# Designing a minibinder against a LuxR family regulator

The target is a LuxR family transcriptional regulator from Bacteroidota. The site is the exposed edge of a β-sheet, along with the neighboring sheet face and loops. All structures and outcomes described here come from model predictions, and none from experiment.

Target sequence: MNRIHPQDMPFFLKFEQHVTNFYNDLTVDRIGQYKVQYDLRIRKKDGNYSRMLIQYIIVNHQGHDLKHSFHLHTDITHIKSEGKPHLSVIGLNGLPSYYNIQESITCIASKSLFTTREREILKGIVEGKSSRQLACELFVSIHTINSHRKNILAKGNVKTPLELVRKAITEGWI

Starting binder, 66 residues: MITLIIFYENGKLRFLVSKDDDDDEPEVYTPDSDDPDRATIDLDGEEVVVPADLAEEIKSLYKKLQ

This is the structural model for those sequences.
């Protein structure tokens, strides 16, 4: 997985952290009874990205020390070319499943840099909403929105809204 | 950790083994009719080359992931 898309790398790290904690909390007899699956954009040898569905089970372990896993990697670009990675942990043999576990690394990074209101406005900017639309949706004046946009540009260390959108996507702020 | 991976490459199903402590790129198993340690198995109508001694285990594991 060393060719993971830079925007998906934070999701991968959080997914693996969550899965590690999940397995550590299981009784040992349950470890082989769960399927982990998530999707990531992976760069192929030709330099193009494909969205890969990664499914795996643990097939050998010593206590909670996981030794062998069996993976199936499937190209799902034709089904999901864009969108955020999702993690599911699927119980086998009647055990409960946990679908679409949300580990929002974007919220963690943006919380340390932007206020809650600024994050709402940043999301709207990336979605292509105008200052007028945002003012209406957030029940504030257009002047308030423009003040927040200025602060967001300054905190993002960028000069234009286009640069802000590009950096927000690249840095995983949204 | 040792990771057994079934994946698609150029429209063909492939198999490799990845080891966490190995800096070398893992070998993708390809057809070699002269190698008795390799077997071709069928996974849902698609052929893949795997280690012969893992063939039945890989079939079983693949079914679990479906």
């Amino acid at each position: 997985m060393n060719r993971i898309h830079p925007q998906d790398m934070p999701f991968f790290l959080k997914f693996e952290q969550h899965v590690t904690n999940f397995y550590n909390d299981l009784t040992v007899d349950r470890i082989g009874q769960y399927k982990v699956q998530y999707d990531l954009r992976i760069r192929k040898k030709d330099g193009n990205y494909s969205r890969m569905l990664i499914q795996y089970i643990i097939v050998n372990h010593q206590g909670h020390d996981l030794k062998h896993s069996f993976h199936l990697h499937t190209d799902i670009t034709h089904i999901k070319s864009e969108g955020k990675p999702h993690l599911s942990v699927i119980g086998l043999n009647g055990l409960p499943s946990y679908y679409n576990i949300q580990e929002s690394i974007t919220c963690i990074a943006s919380k340390s840099l932007f206020t809650t209101r600024e994050r709402e406005i940043l999301k709207g900017i990336v979605e292509g909403k105008s200052s007028r639309q945002l003012a209406c949706e957030l029940f504030v004046s257009i002047h308030t929105i423009n003040s927040h946009r200025k602060n967001i540009l300054a905190k993002g260390n960028v000069k234009t809204p286009l640069e802000l959108v590009r950096k927000a996507i690249t840095e995983g702020w949204i | 950790m040792i990771t057994l991976i079934i994946f698609y490459e150029n429209g063909k199903l492939r198999f490799l083994v990845s080891k966490d402590d190995d800096d070398d790129e893992p070998e993708v198993y390809t057809p070699d009719s002269d190698d008795p340690d390799r077997a071709t198995i069928d996974l849902d109508g698609e052929e893949v080359v795997v280690p012969a001694d893992l063939a039945e285990e890989i079939k079983s594991l693949y079914k679990k992931l479906q």

At the outset, the binder's first strand pairs with the target's edge strand through backbone hydrogen bonds, from target Lys67 to His73. The binder's helix rests on a largely hydrophobic patch formed by target Ile57, Val59, Phe70 and Leu72. Every mutation is in the binder, and each mutant is compared with the working design, the best one up to that point.

## The first strand and the helix

What does p.Glu9Tyr + p.Lys64Ala do? Binder Glu9 has no lasting contact with the target, while Lys64, in the helix, lies against target Ile57.

Predicted binding is greatly reduced. Neither new residue holds a contact, and binder Tyr62 loses target Phe70. Alanine is probably too short to cover Ile57 as the hydrocarbon stem of lysine does, though Tyr9 may share the blame.

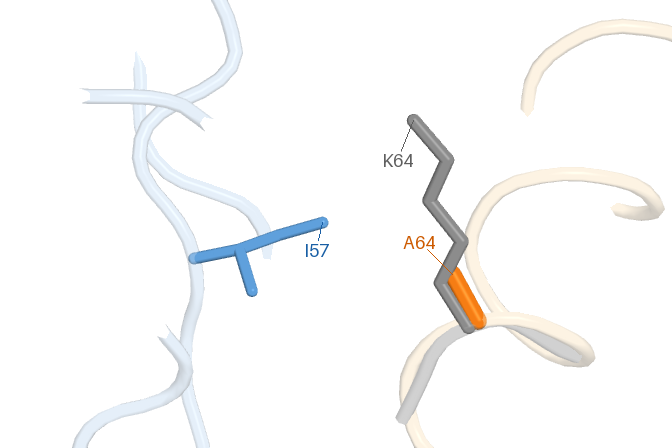
The p.Lys64Ala mutation beside target Ile57, with the old side chain gray, the new one orange and target residues blue. These views use one predicted model apiece and draw its polar contacts as dashes; some don't hold up in repeat predictions, and the text doesn't count them.

How does the first strand take p.Thr3Ser + p.Ile6Asn? Binder Thr3 hydrogen-bonds to target Ser69 and touches His71. Ile6 rests on target Phe70 and Leu72 while its backbone pairs with His71 and His73.

Predicted binding is sharply reduced, and the model cannot place the binder with confidence. Both mutations remove β-branched residues, which favor strands, so the pairing strand may be less well formed.

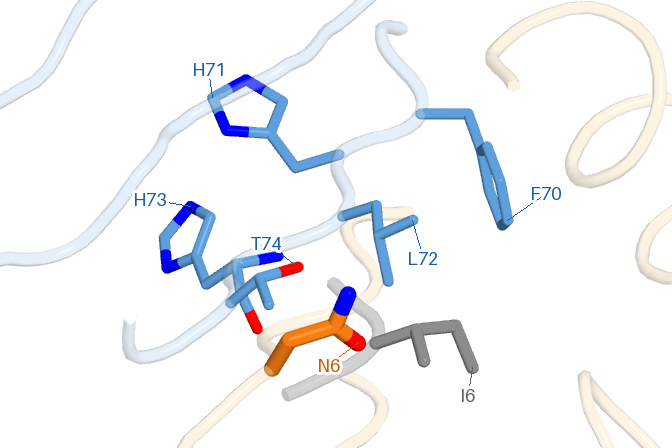
The p.Ile6Asn mutation, placed on the earlier design's pose beside target Phe70 through Thr74.

What comes of p.Phe7Val + p.Leu65Tyr? Binder Phe7 only grazes target His73. Leu65 is surrounded by target Lys35, Gln55, Tyr56, Ile57, Phe70, His71 and Leu72, and its backbone hydrogen-bonds to Lys35 and Gln55.

The mutant has much reduced predicted binding and no reliable pose. Tyrosine may be too large and polar for the pocket that leucine fills, but the lost ring at position 7 could matter too.

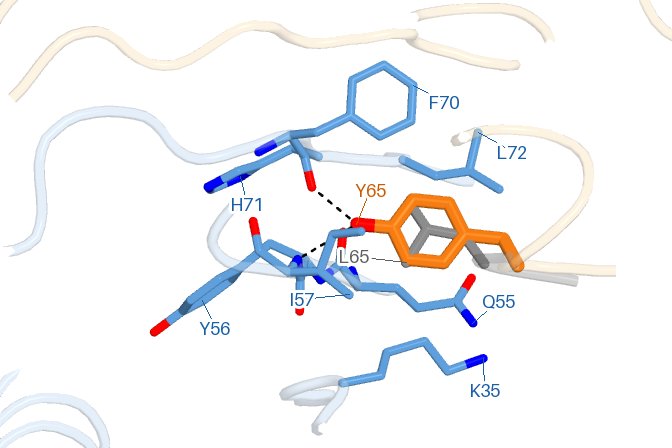
The p.Leu65Tyr mutation among target Lys35, Gln55, Tyr56, Ile57, Phe70, His71 and Leu72.

What about p.Ile2Phe + p.Ile58Val? Binder Ile2 pairs with the backbone of target Lys67 and Ser69 and leans on His68. Ile58, in the helix, touches target Phe70.

Here predicted binding is reduced by a wide margin. Both replacements keep the old contacts, and binder Met1 even gains target Lys67, so the contacts do not explain the drop.

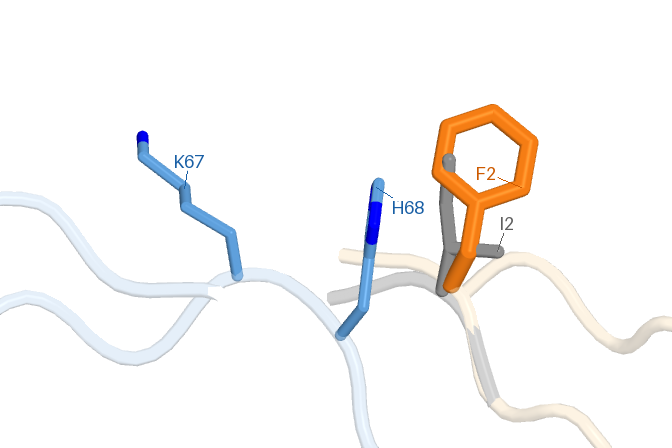
The p.Ile2Phe mutation near target Lys67 and His68, with the old binder overlaid on the new pose.

How does p.Thr3Phe + p.Glu9Asp compare? Binder Thr3 bonds to target Ser69 and touches His71, and Glu9 has no steady partner.

Predicted binding is essentially unchanged, and the starting binder remains the working design. Phe3 keeps the His71 contact without the bond to Ser69, and Asp9 stays unengaged. That hydrogen bond appears dispensable in this pose, perhaps because the ring makes up for it.

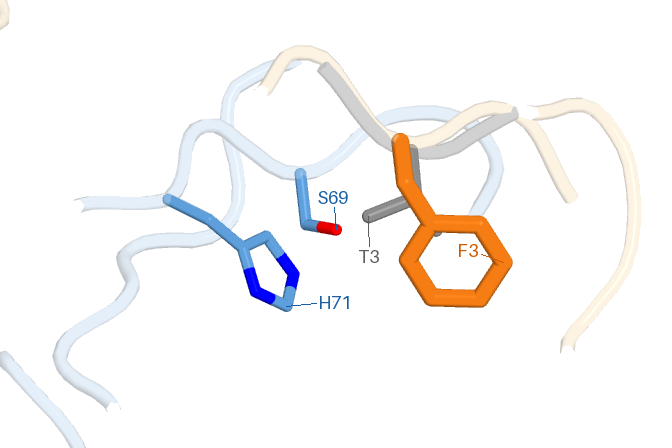
The p.Thr3Phe mutation beside target Ser69 and His71.

What follows from p.Phe7Asn + p.Lys64Tyr? Binder Phe7 brushes target His73, and Lys64 rests on target Ile57.

The result is strongly reduced predicted binding. Asn7 skims target Met52 and His73, Tyr64 reaches Ile57 and Leu92, and binder Tyr8 gains backbone bonds to His73 and Asp75. However, binder Tyr62 loses Phe70, Leu65 loses Gln55, and Glu9 comes close to the similarly charged target Asp75. A disturbed helix and charge repulsion may outweigh the gains.

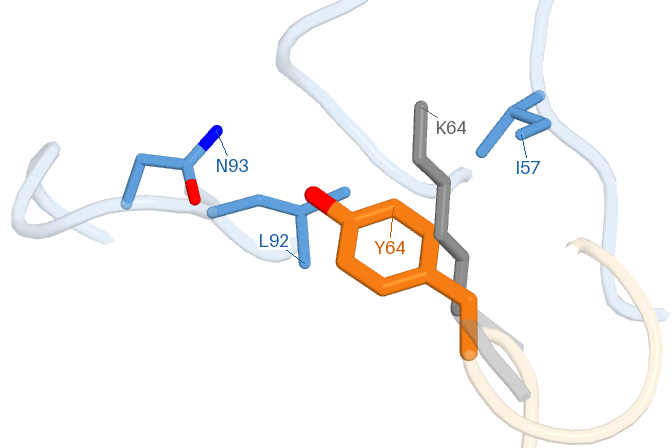
The p.Lys64Tyr mutation near target Ile57, Leu92 and Asn93.

## The strand pairing and nearby loops

What happens with p.Ile6Glu + p.Thr40Glu? Binder Ile6 sits on target Phe70 and Leu72 and pairs with His71 and His73. Thr40, in the fourth strand, has no regular target contact.

Predicted binding is improved, and this mutant becomes the working design. The pose shifts: Glu6 pairs with and lies against target His71, while Glu40 makes no steady contact. Binder Ile2 leaves target Lys67, His68 and Ser69 for Leu72, Thr3 meets Met52, and Met1 pairs with Asp75.

This pattern suggests that the strand now runs the opposite way along the target's edge. Glutamate may favor that arrangement because it suits a histidine neighbor better than the hydrophobic patch. Polarity alone is unlikely to suffice, given the earlier mutant with Asn6, and a role for Glu40 cannot be excluded.

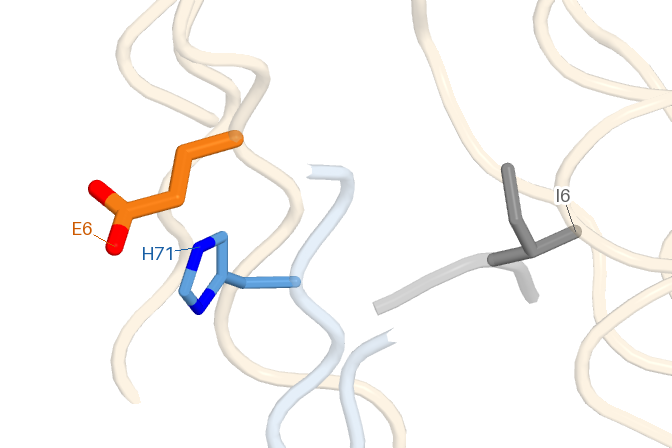
The p.Ile6Glu mutation beside target His71, with the old binder overlaid on the new pose.

How does p.Thr3Asp + p.Leu4Phe fare? Binder Thr3 now touches target Met52 and hydrogen-bonds to the His73 backbone. Leu4 also pairs with His73 and rests against it.

Predicted binding is heavily reduced, although Asp3 forms a salt bridge with target Lys44 and Phe4 retains the His73 contacts. Farther along, binder Phe7 gains target His68, but Asn10 loses its bond to His68 and Gly11 its bond to Lys67. Aspartate's poor fit to strands or the bulk of Phe4 may loosen the pairing.

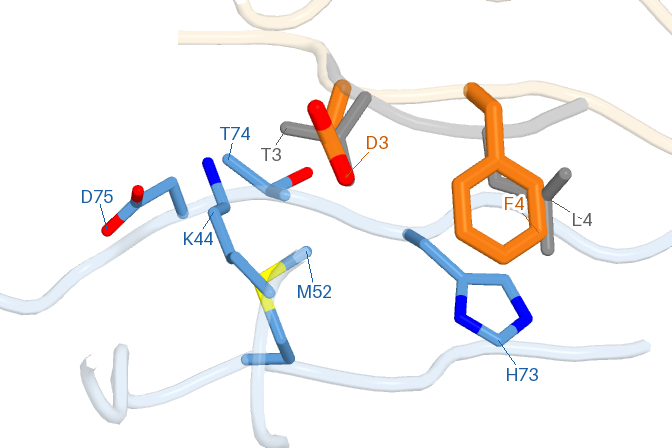
The p.Thr3Asp + p.Leu4Phe mutations near target Lys44, Met52, His73, Thr74 and Asp75.

What is the effect of p.Val17Gly + p.Asp20Lys? Binder Val17, in the second strand, has no steady target contact. Asp20, in a loop, hydrogen-bonds to the backbone of target Lys45.

Predicted binding stays about the same, so neither mutation is kept. Gly17 and Lys20 both lack stable contacts. Binder Asn10 and Gly11 lose their bonds to target His68 and Lys67, while Glu6 gains a bond to His73 and Phe7 touches His68. The bond to Lys45 seems expendable, and since Asn10 and Gly11 let go here without harm, their release alone probably does not explain the previous result.

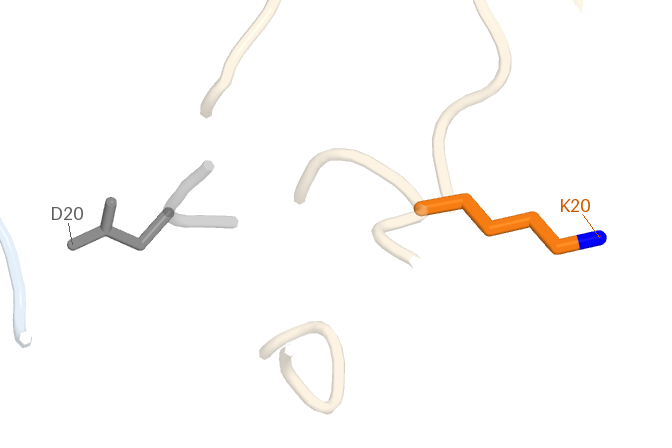
The p.Asp20Lys mutation, with the old binder overlaid on the new pose and no target residue close enough to draw.

And p.Asn10Asp + p.Asp21Asn, both in loops? Binder Asn10 pairs with the backbone of target Lys67 and hydrogen-bonds to His68. Asp21 forms a salt bridge with target Lys44.

This pair gives improved predicted binding and is carried into the working design. Asp10 keeps the backbone pairing but drops the His68 bond. Asn21 holds Lys44 through a hydrogen bond, and binder Asp20 now settles against that lysine. Moving a negative charge out of an acidic loop and toward target Lys67 may help, though neither mutation is tested alone.

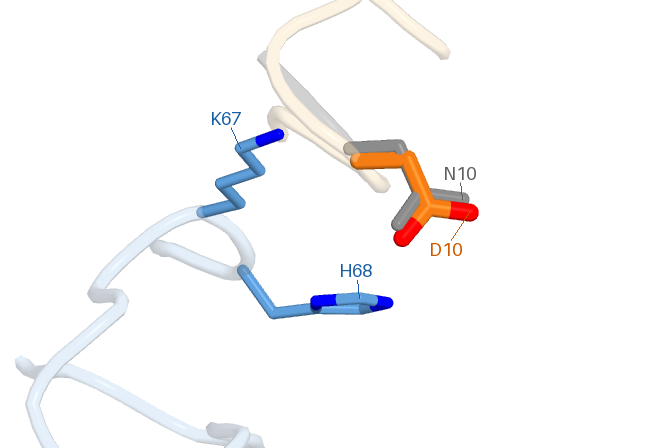
The p.Asn10Asp mutation beside target Lys67 and His68.

## Side chains along the paired strand

Where does p.Ile2Pro + p.Arg14Leu lead? Binder Ile2 lies on target Leu72, and Arg14, in the second strand, has no lasting contact.

Predicted binding is reduced. Pro2 still touches Leu72, and Leu14 finds no partner. Binder Met1 loses its pairing with target Asp75, Thr3 loses a bond to His73, and Glu6 no longer leans on His71. New contacts with target His68 and Val59 do not compensate. Proline restricts the backbone and plausibly frays this end of the strand.

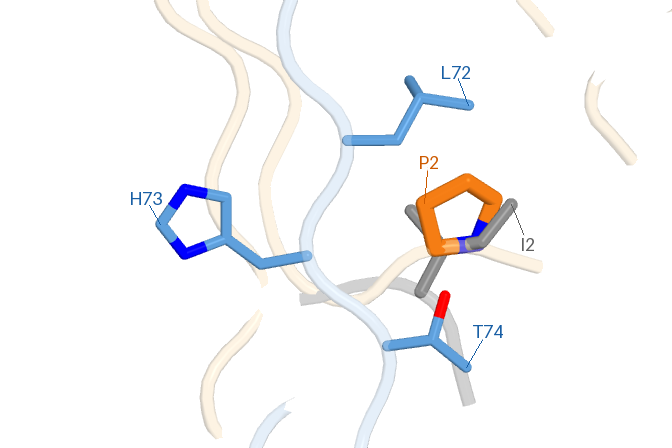
The p.Ile2Pro mutation near target Leu72, His73 and Thr74.

What does p.Ile5Met + p.Lys64Leu bring? Binder Ile5 rests on target Phe70 and Leu72, while Lys64 is now only lightly in touch with target Ile57, Val59 and Leu92.

Predicted binding is markedly reduced, and the pose shifts. Leu64 contacts Leu92, but Met5 merely grazes target Met52 and His73. Binder Ile2 moves from Leu72 to Ser69 and Phe70, and Met1 leaves Asp75 for His71. The branched Ile5 may be what seats the strand on the hydrophobic patch, although every mutant that replaces Lys64 also does badly.

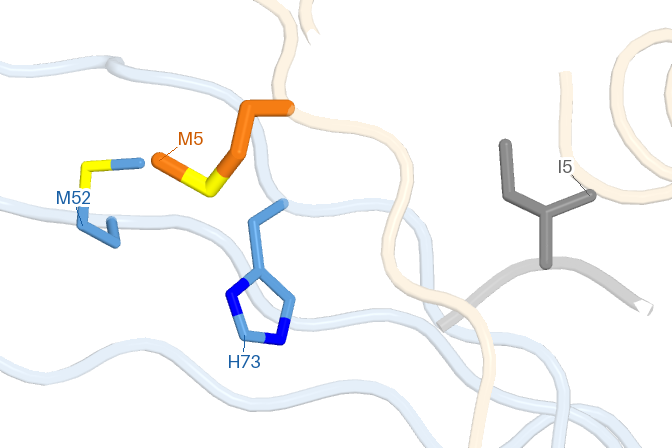
The p.Ile5Met mutation near target Met52 and His73, with the old binder overlaid on the new pose.

How does the binder respond to p.Thr3Ile + p.Tyr8Gln? Binder Thr3 touches target Met52 and bonds to the His73 backbone. Tyr8 pairs with target Ser69 and lies against His71.

A large reduction in predicted binding follows, with a change of pose. Gln8 has no steady contact. Ile3 pairs with target Ser69 and His71 and rests on Phe70, while binder Met1 moves to Lys67 through Ser69, recalling the starting direction. A hydrophobic residue at position 3 may be drawn to Phe70, and losing the Tyr8 ring may free the strand to move.

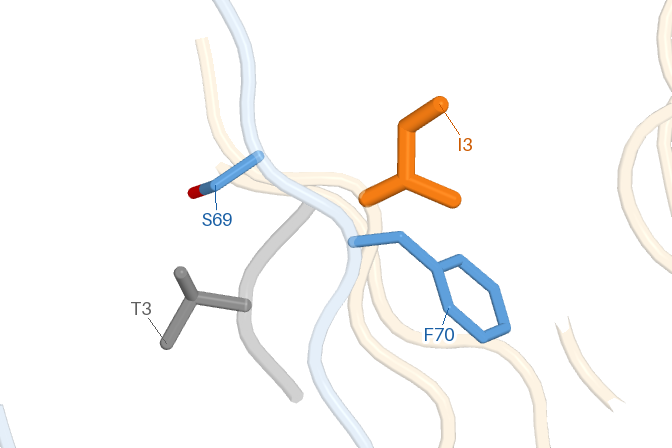
The p.Thr3Ile mutation near target Ser69 and Phe70, with the old binder overlaid on the new pose.

What results from p.Leu4Phe + p.Lys19Phe? Binder Leu4 pairs with and rests on target His73. Lys19, in the second strand, has no steady target contact.

Again predicted binding is greatly reduced. Phe4 keeps the His73 contacts, Phe19 makes none, and binder Thr3 gains target Asp75. Yet binder Gly11 loses target Lys67, Phe15 loses Phe70 and Asp20 loses Lys44. These scattered losses suggest that added bulk changes how the binder's sheet sits.

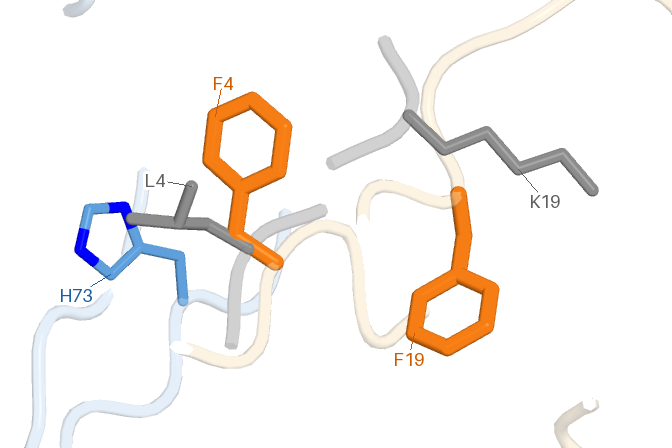
The p.Leu4Phe + p.Lys19Phe mutations, with target His73.

What if the pair is p.Leu4Phe + p.Phe7Leu? Binder Leu4 lies against target His73, and Phe7 spans target Val59, Ser69 and Phe70.

Predicted binding is reduced substantially. Phe4 stays on His73, but Leu7 reaches only Phe70, and binder Phe15 loses that residue. Leucine seems too small to cover the patch. Phe4 is also suspect, since it accompanies a large drop with three different partner mutations.

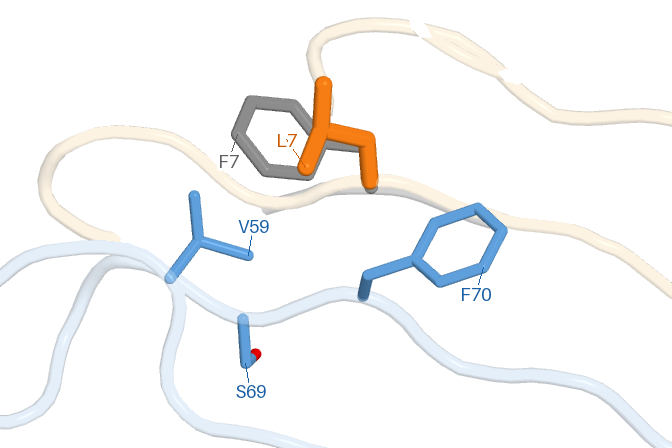
The p.Phe7Leu mutation near target Val59, Ser69 and Phe70.

How does p.Ile2Pro + p.Phe7Leu turn out? Binder Ile2 touches target Leu72, and Phe7 covers target Val59, Ser69 and Phe70.

The mutant shows far reduced predicted binding. Pro2 only skims target His73 and Thr74, and Leu7 retains just Phe70. Backbone bonds go at both ends, from binder Met1 to target Asp75 and from Gly11 to Lys67. The drop exceeds that of the other Pro2 mutant, consistent with an added cost from losing the Phe7 ring.

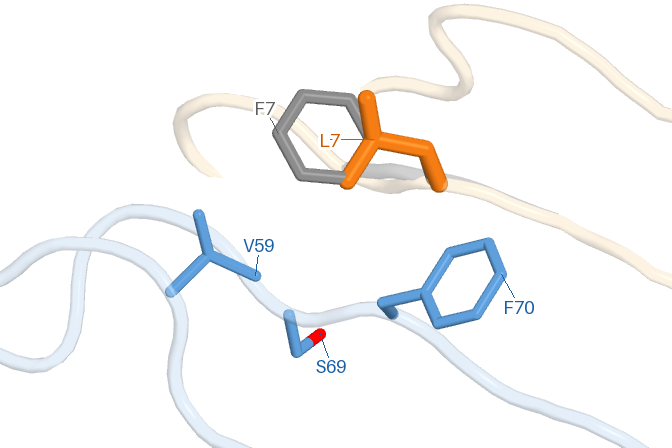
The p.Phe7Leu mutation beside target Val59, Ser69 and Phe70.

What does p.Glu6Ser + p.Phe15Tyr do? Binder Glu6 pairs with and leans on target His71. Phe15, in the second strand, touches target Phe70.

Predicted binding is severely reduced, and no dependable pose emerges. Serine may be too short to lie along His71, or the hydroxyl of Tyr15 may be unwelcome by the hydrophobic patch; this mutant cannot separate the two.

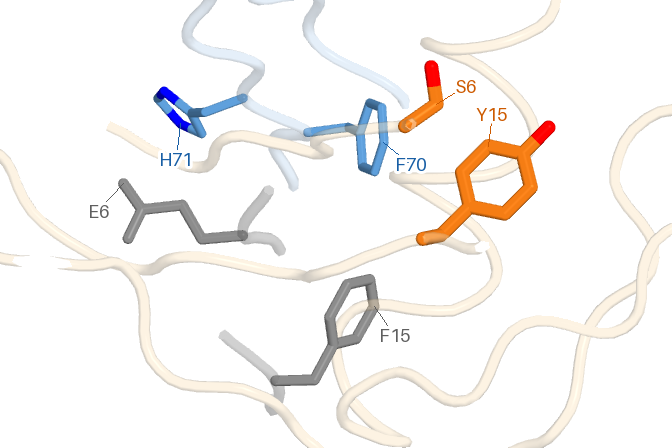
The p.Glu6Ser + p.Phe15Tyr mutations, placed on the earlier design's pose beside target Phe70 and His71.

## The interface as a whole

The best design carries p.Ile6Glu + p.Asn10Asp + p.Asp21Asn + p.Thr40Glu. Its predicted binding is improved over the start, and its interface is modelled with confidence.

Final binder: MITLIEFYEDGKLRFLVSKDNDDDEPEVYTPDSDDPDRAEIDLDGEEVVVPADLAEEIKSLYKKLQ

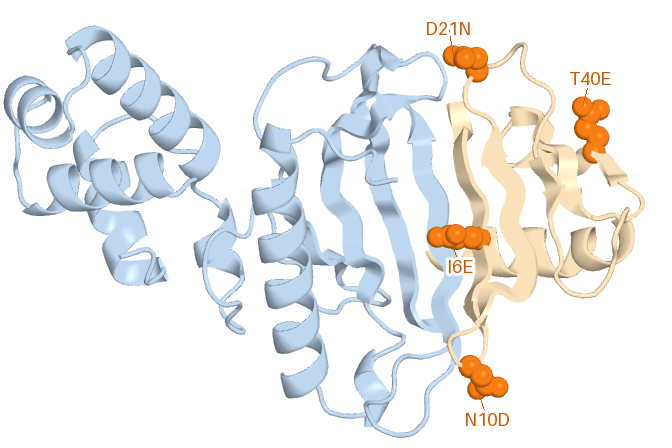
The final complex, with the target pale blue, the binder pale orange and side chains that differ from the start as orange spheres.

The predictions favor a binder that extends the target's sheet, with backbone bonds from binder Met1 at target Asp75 through to Asp10 and Gly11 at target Lys67. One face of that strand should be hydrophobic, with isoleucines at positions 2 and 5 over target Leu72 and Phe70, and phenylalanine at 7 over Val59 and Phe70. Binder Phe15, Leu61, Tyr62 and Leu65 complete the cover, with Leu65 filling the pocket by target Lys35 and Ile57.

Along the target's histidines, the favored residues are Leu4 and a small polar Thr3 at His73, and the long Glu6 and aromatic Tyr8 at His71. In the loops, they are an acidic residue at position 10 and a neutral hydrogen-bonding one at 21, facing target Lys44.

Because the mutations come in pairs, single-position lessons remain inferences. The predictions argue against proline at position 2, phenylalanine at 4, short polar residues at 6, smaller side chains at 7, tyrosine at 65 and replacing Lys64. An extra salt bridge or contact is not enough when the strand pairing or the cover over target Phe70 suffers.